# Mutations in a minibinder directed at a DPANN acylphosphatase

The target was an acylphosphatase from the DPANN group.

Target sequence: MRRVKVIIYGDVQGKYFRAGIKEKALFLDLNGYVKNNDDGSVTAILEGDDADIEEMIEFCKEGVRGASVDDVEVIEQDFKEEFDDFEIRY

Starting binder: NREIVIVYQISLLTKSPEGAIKIFNQLKEIGLEPKIVQEGEYIRIYGETTDREIAERALDIFLENAEVYDLDFEIRKIER

In silico complex, binder last:
Amino acid sequence: MRRVKVIIYGDVQGKYFRAGIKEKALFLDLNGYVKNNDDGSVTAILEGDDADIEEMIEFCKEGVRGASVDDVEVIEQDFKEEFDDFEIRY
Amino acid sequence: NREIVIVYQISLLTKSPEGAIKIFNQLKEIGLEPKIVQEGEYIRIYGETTDREIAERALDIFLENAEVYDLDFEIRKIER
């Protein structure tokens, strides 16, 4: 079990990018949240297995139709088991 | 033996008849047996599968079409 903070830069604040991350988290059994940041980037907090987190990171790098991902920053955090679902935060 | 089966339920709404027909056909092509119904101003397409890869392909279809046809979609994971 791992926890990461993922910061995604680019033209990424359309509603379907966060929706894609939320639904992908379902398949990967990841908990946490995703939100738009005031600076135009997107943050996702992910808790789960290492392989599943890496698959989500690759999804974020690819983006969705209508989004343009310039960079993805991954920050390791101590696993806290803080979440029991995955949600979009506003 | 008791069987525990993971089922992925997919559902989407759109006001676009063109989008509904396109997505219905795409879902059939990947192996789903979707249903389509009129719910007032909206058209609902829904289905289910036990195959995770098919469900992920359905998500890809939704995301590719979402902005063009203004989709509202959901995927649920249930044990049966």

All structures and changes in binding described here came from computation, and none was measured.

1. The binder was altered by Glu64→Pro in its second helix, where the glutamate formed a salt bridge with target Arg65. Its predicted grip was greatly loosened, and the starting design remained the current lead. No reliable pose emerged. Proline lacks a backbone amide hydrogen and probably distorted this interface helix.

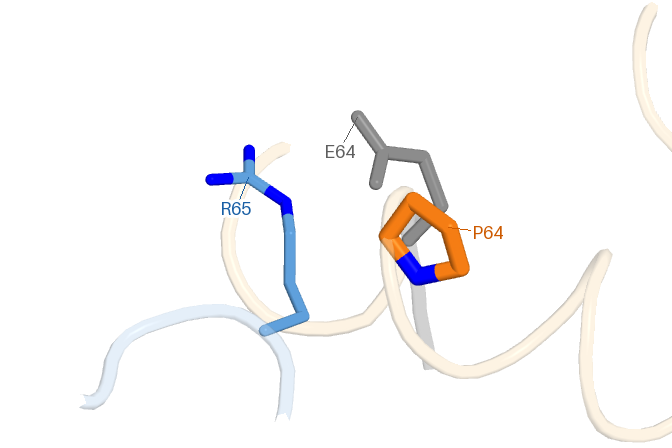
Glu64→Pro near target Arg65, with the old side chain gray, the new one orange and target residues blue. Only one of the repeated predictions is pictured each time, with dashes for its possible hydrogen bonds; a bond that most other predictions lack is treated as absent in the text.

2. Binder Leu59, in the same helix, lay against target Glu23 and Phe27. When Leu59→Phe was introduced, the predicted verdict was impairment. The ring also reached the target's Gly20 and Phe59, but binder Glu67 lost target Tyr16 and binder Ile75 lost target Leu26. The added bulk may have displaced neighboring contacts.

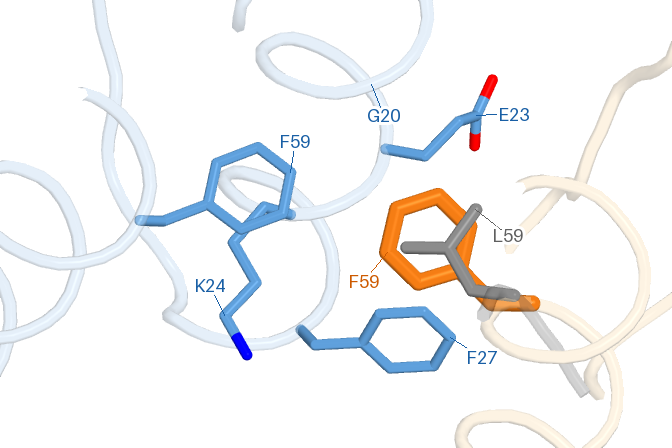
Leu59→Phe with target Gly20, Glu23, Lys24, Phe27 and Phe59.

3. Glu3→Phe/Glu67→Leu changed a binder loop residue with no lasting target contact and a helix residue resting on target Tyr16. Predicted binding improved, and this variant became the current lead. Phe3 made no steady contact, and Leu67 only grazed target Tyr16 and Gly66. The contacts did not explain the gain, and neither mutation could be credited alone.

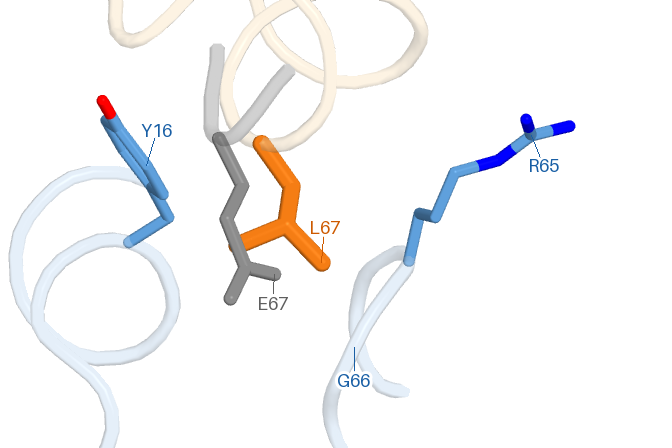
Glu67→Leu with target Tyr16, Arg65 and Gly66.

4. Glu56→Met replaced a residue of the binder's second helix that leaned on target Phe27. Predicted affinity went down. Methionine kept that contact but could not pair with target Lys24, as the glutamate had in the starting model, so the missing charge may have mattered.

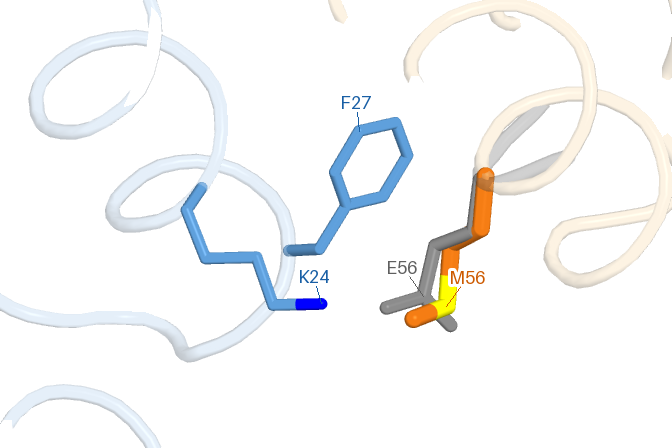
Glu56→Met with target Lys24 and Phe27.

5. Binder Ala55, one residue earlier, also touched target Phe27. Once Ala55→Val was adopted, the binder was predicted to bind far more loosely. Valine still met Phe27, but binder Tyr8, Leu59 and Ile75 all lost it. The branched side chain probably kept the ring from settling among them.

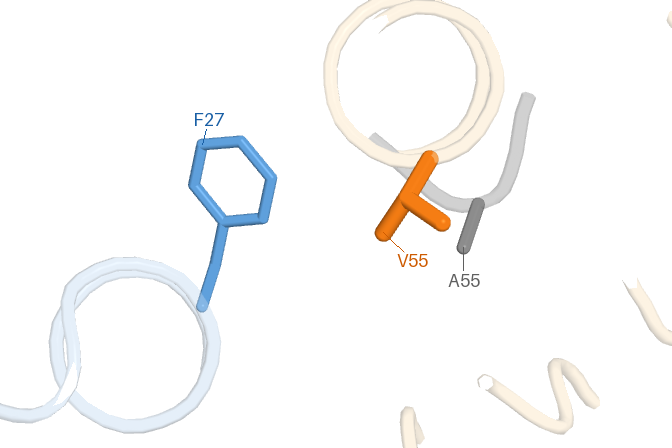
Ala55→Val beside target Phe27.

6. Glu64→Gln/Lys77→Met neutralized two binder residues: Glu64 paired with target Arg65, while Lys77, on the fourth strand, paired with target Asp29 and touched Leu26. The modelled complex seemed much more loosely bound. Gln64 made a backbone hydrogen bond to Arg65 and Met77 stayed on Leu26, but both salt bridges were gone. Their joint loss was a plausible cause.

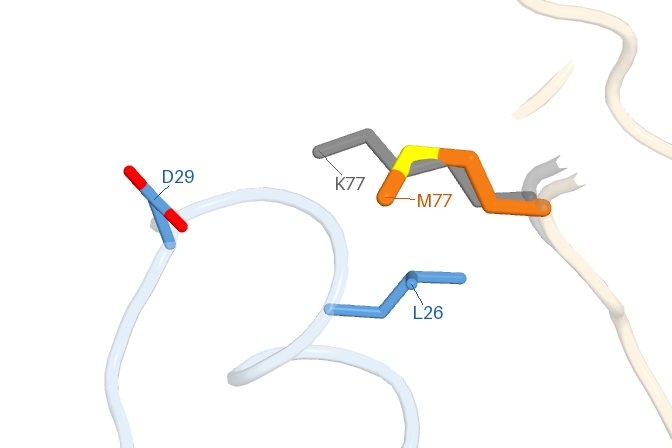
Lys77→Met with target Leu26 and Asp29.

7. The binder was altered by Arg52→Ser/Leu71→Ile. Arg52, in the second helix, covered target Phe27 and hydrogen-bonded to its backbone, while the backbone of loop residue Leu71 bonded to target Tyr16. The predicted grip loosened. Ile71 kept its bond, but Ser52 scarcely reached Phe27, and binder Ile75 lost its backbone bond to target Glu23. The shortened residue 52 was the likelier cause, though it was not tested alone.

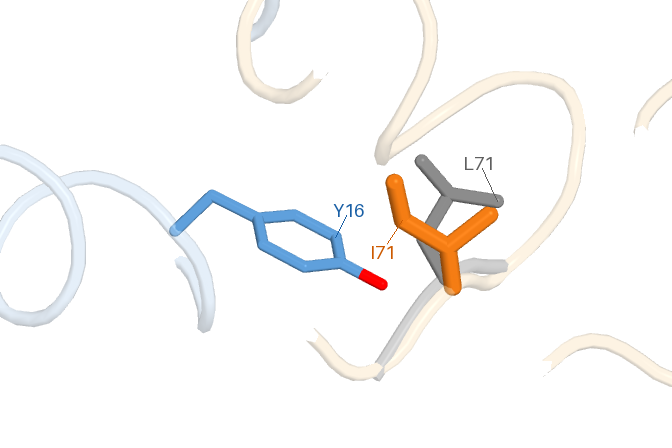
Leu71→Ile beside target Tyr16.

8. Binder Val68, at the end of the second helix, only brushed target Arg65. When Val68→Asp was introduced, the predicted verdict was improvement, and the variant became the current lead. Asp68 formed a salt bridge with Arg65, while binder Glu64 gave up its own. Position 68 apparently offered a better place from which to meet this positive charge.

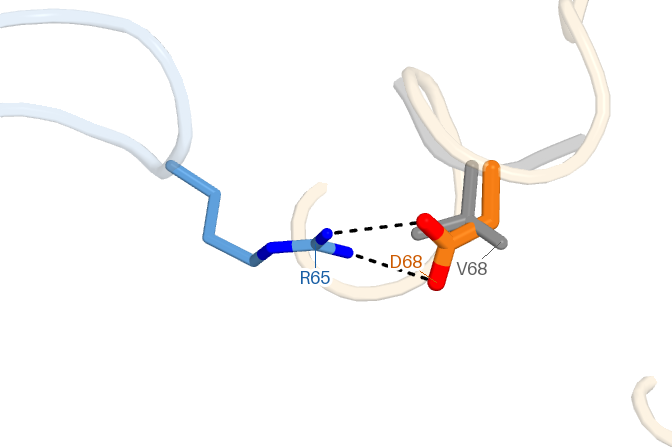
Val68→Asp beside target Arg65.

9. Leu32→Ile/Ala55→Val combined a binder loop position lacking steady target contact with the alanine beside target Phe27. Relative to the current lead, predicted binding deteriorated. Ile32 stayed clear of the target, Val55 hardly touched Phe27, and binder Ile75 again lost that ring. A new salt bridge from binder Asp72 to target Lys15 did not compensate. The result agreed with the earlier sign of crowding at position 55.

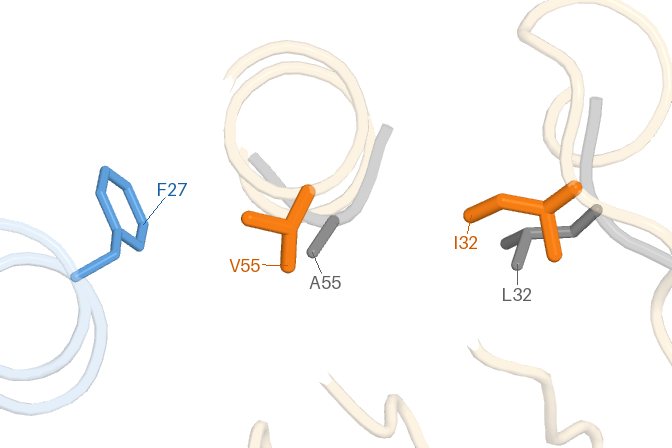
Leu32→Ile/Ala55→Val, shown with target Phe27.

10. Ala66→Trp/Lys77→His changed the binder's helical Ala66, which touched target Tyr16 and bonded to it through the backbone, and Lys77, the partner of target Leu26 and Asp29. Predicted affinity fell sharply. Trp66 spread over target Lys15, Tyr16 and Arg65, but the bond to Tyr16 disappeared, and binder Leu67 and Phe73 lost that ring. His77 touched Leu26 and Phe27 without a salt bridge. Crowding and lost charge could both have contributed.

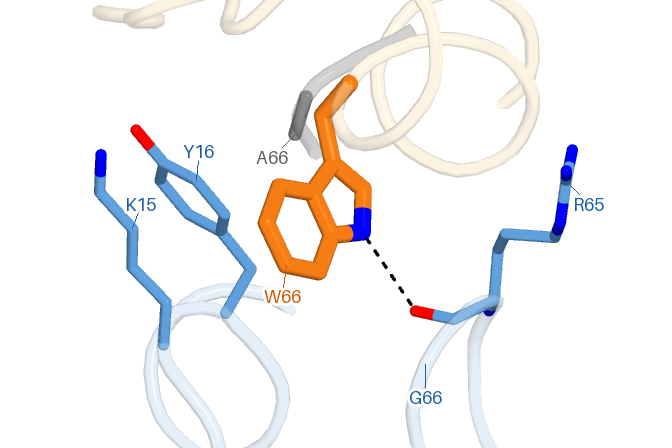
Ala66→Trp with target Lys15, Tyr16, Arg65 and Gly66.

11. Binder Ile75, on the fourth strand, lay on target Leu26 and Phe27, and its backbone bonded to target Glu23. Once Ile75→Glu was adopted, the binder was predicted to bind far more loosely. No dependable pose was found. A carboxylate was probably ill suited to a nonpolar patch that also bordered an acidic residue.

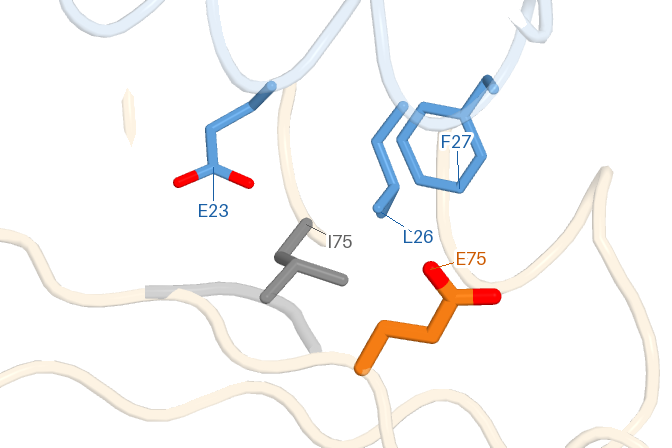
Ile75→Glu, laid onto the earlier design's pose, with target Glu23, Leu26 and Phe27.

12. In Glu56→Ile/Glu74→Gln, the first binder residue rested on target Phe27 and the second, on the fourth strand, skimmed target Glu23. The modelled complex seemed more loosely bound. Both replacements kept those contacts, but binder Arg52 no longer packed against Phe27. As with methionine, a nonpolar residue 56 may have been unfavorable, although Gln74 could not be excluded as a cause.

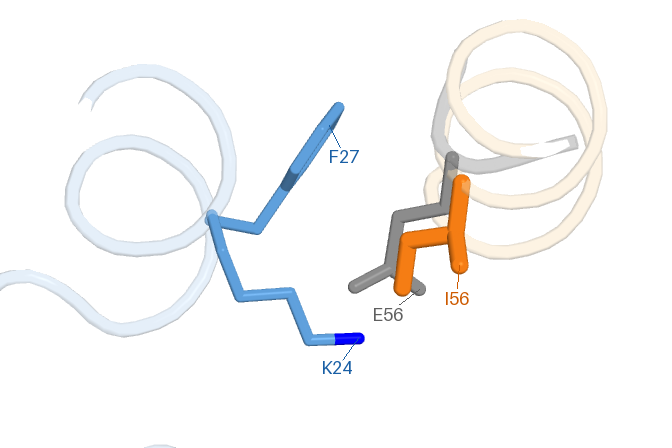
Glu56→Ile with target Lys24 and Phe27.

13. The binder was altered by Leu63→Tyr, at a helical position nestled against the target's Gly20, Phe59 and Val64. Its predicted grip loosened greatly. Tyrosine left all three for target Tyr16 and Glu23, hydrogen-bonding to the latter, and the bridge from binder Asp68 to target Arg65 broke. The ring was probably too large for the hollow that leucine had filled.

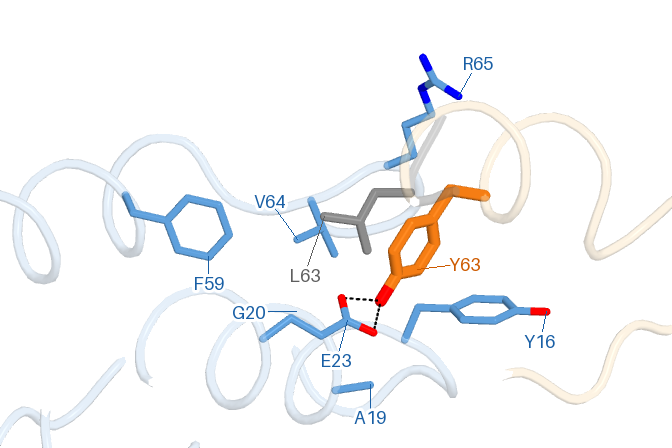
Leu63→Tyr with target Tyr16, Gly20, Glu23, Phe59, Val64 and Arg65.

14. Leu59→Phe was tried again, now in the current lead, where the leucine still touched target Glu23 and Phe27. The predicted verdict was impairment. The ring added target Gly20 and Lys24, and binder Tyr8 and Leu67 gained contacts too. The contacts alone did not explain the decline, but the repeated result suggested a poorer fit than leucine's.

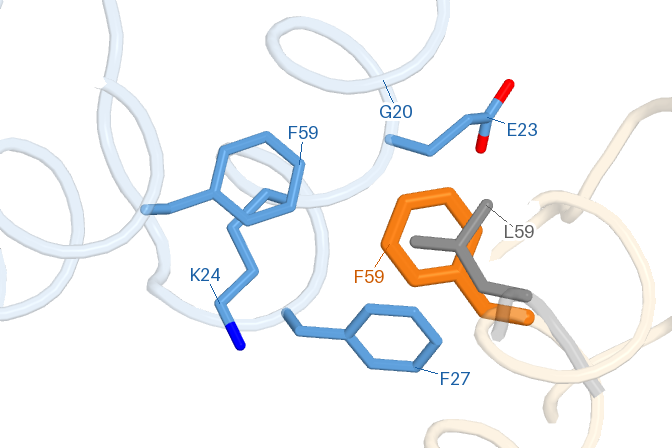
Leu59→Phe with target Gly20, Glu23, Lys24, Phe27 and Phe59.

15. Leu59→Tyr placed a hydroxyl-bearing ring at the same binder site, against target Glu23 and Phe27. Relative to the current lead, predicted binding deteriorated severely. Tyr59 hydrogen-bonded to the backbone of target Gly20, but binder Leu63 lost the target's Phe59. As with phenylalanine, bulk was the likely problem, perhaps worsened by burying a polar group.

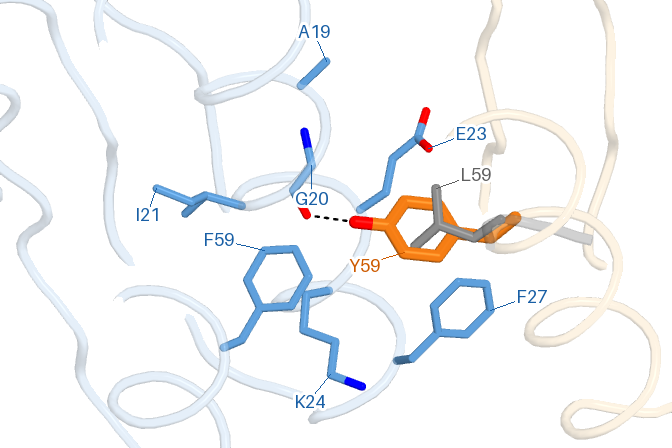
Leu59→Tyr with target Gly20, Glu23, Lys24, Phe27 and Phe59.

16. Phe73→Asn replaced a ring on the binder's fourth strand that lay against target Tyr16. Predicted affinity dropped steeply. Asn73 touched target Glu23 instead, binder Leu63 lost target Gly20 and Val64, and binder Arg52 lost its bond to the backbone of target Phe27. Such widespread changes suggested that the phenylalanine helped seat the whole binder.

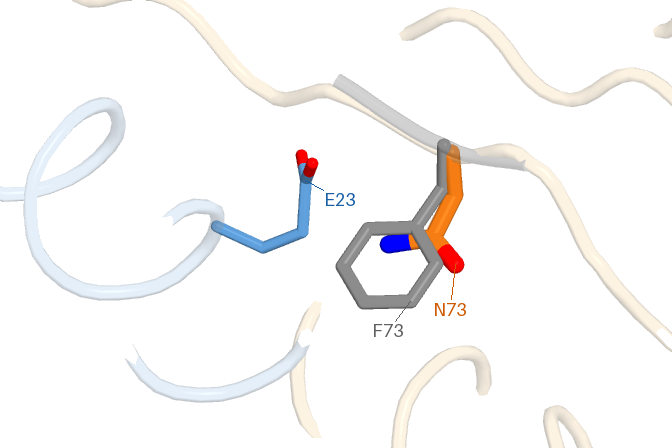
Phe73→Asn near target Glu23, with the old binder laid onto the new pose.

17. Binder Lys77 touched target Leu26 and paired with target Asp29. Once Lys77→Ile was adopted, the binder was predicted to bind more loosely. Ile77 retained Leu26 but not the salt bridge, and binder Ile75 lost Leu26. This single mutation supported a role for the positive charge, which the methionine and histidine variants had also given up.

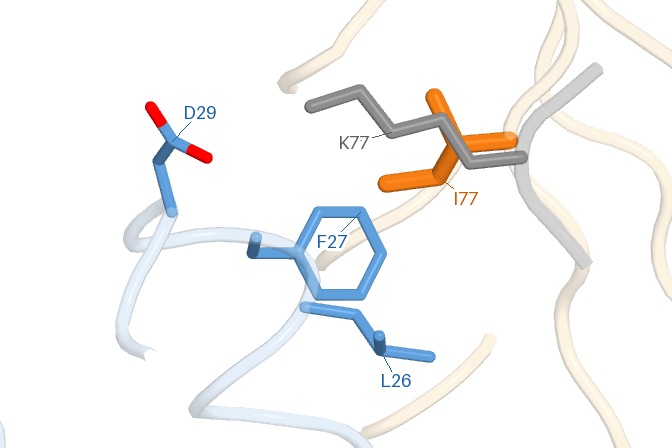
Lys77→Ile with target Leu26, Phe27 and Asp29.

18. Glu29→Asn/Asp68→Ile changed a residue of the binder's first helix, without steady target contact, and the aspartate paired with target Arg65. The modelled complex seemed more loosely bound. Asn29 stayed off the interface, Ile68 merely rested on Arg65, and binder Glu64 resumed its salt bridge. This resembled the earlier arrangement with valine, so losing the aspartate was the probable cause.

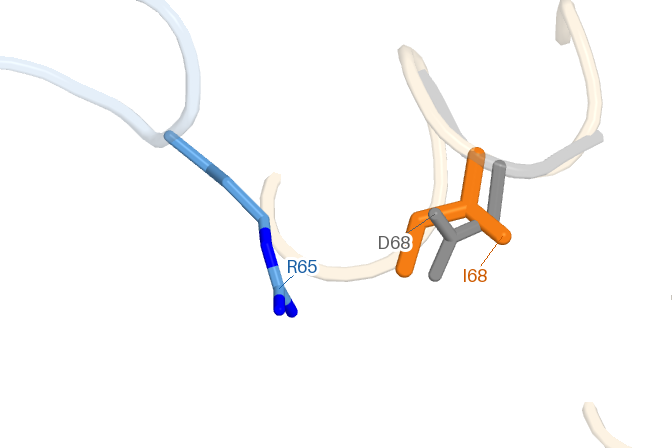
Asp68→Ile beside target Arg65.

19. The binder was altered by Ala55→Gly, removing the methyl group that touched target Phe27. Its predicted grip tightened, and the variant became the current lead. Gly55 made little contact itself, but binder Tyr8 gained target Leu26, and binder Phe73 and Ile75 packed against target Glu23. The extra room probably let the surfaces settle closer, the reverse of valine's effect.

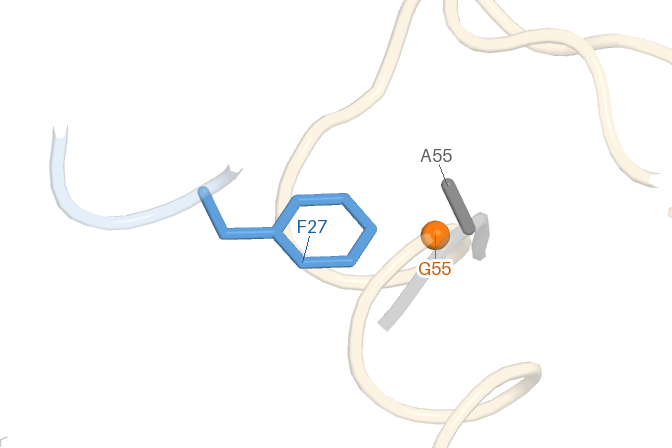
Ala55→Gly beside target Phe27.

The best design overall carried Glu3→Phe/Ala55→Gly/Glu67→Leu/Val68→Asp. It was predicted to bind far better than the starting design, with a confidently modelled interface.

Final binder: NRFIVIVYQISLLTKSPEGAIKIFNQLKEIGLEPKIVQEGEYIRIYGETTDREIGERALDIFLENALDYDLDFEIRKIER

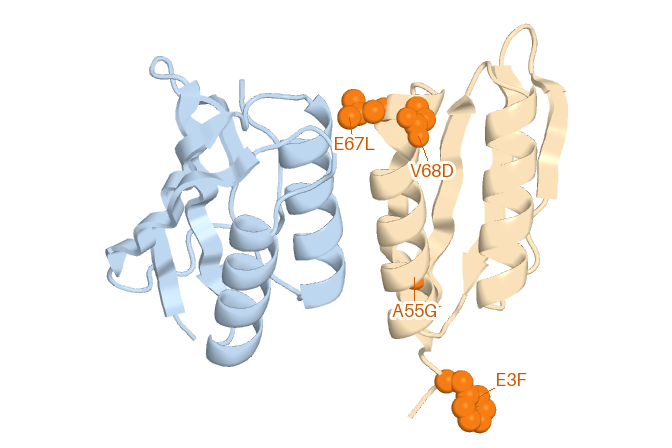
The final complex, with the target pale blue, the binder pale orange and side chains that differ from the start as orange spheres.

The predictions favored a close nonpolar fit from the binder's second helix and fourth strand. Target Phe27 was best surrounded by binder Tyr8, Arg52, Glu56, Leu59 and Ile75, with glycine at 55 leaving room. Binder Leu63 suited the hollow formed by target Gly20, Phe59 and Val64. Target Tyr16 called for an aromatic ring at binder position 73, and was further held by Ala66, Leu67 and backbone bonds from residues 66 and 71.

Around these contacts, the predictions favored complementary charges: binder Asp68 for target Arg65, Lys77 for target Asp29 and, less certainly, Glu56 for target Lys24. They disfavored proline at binder position 64, valine at 55, aromatic rings at 59 or 63, polar replacements at 73 or 75, and nonpolar residues in place of those charges. Larger side chains often touched more of the target yet were predicted to bind less well.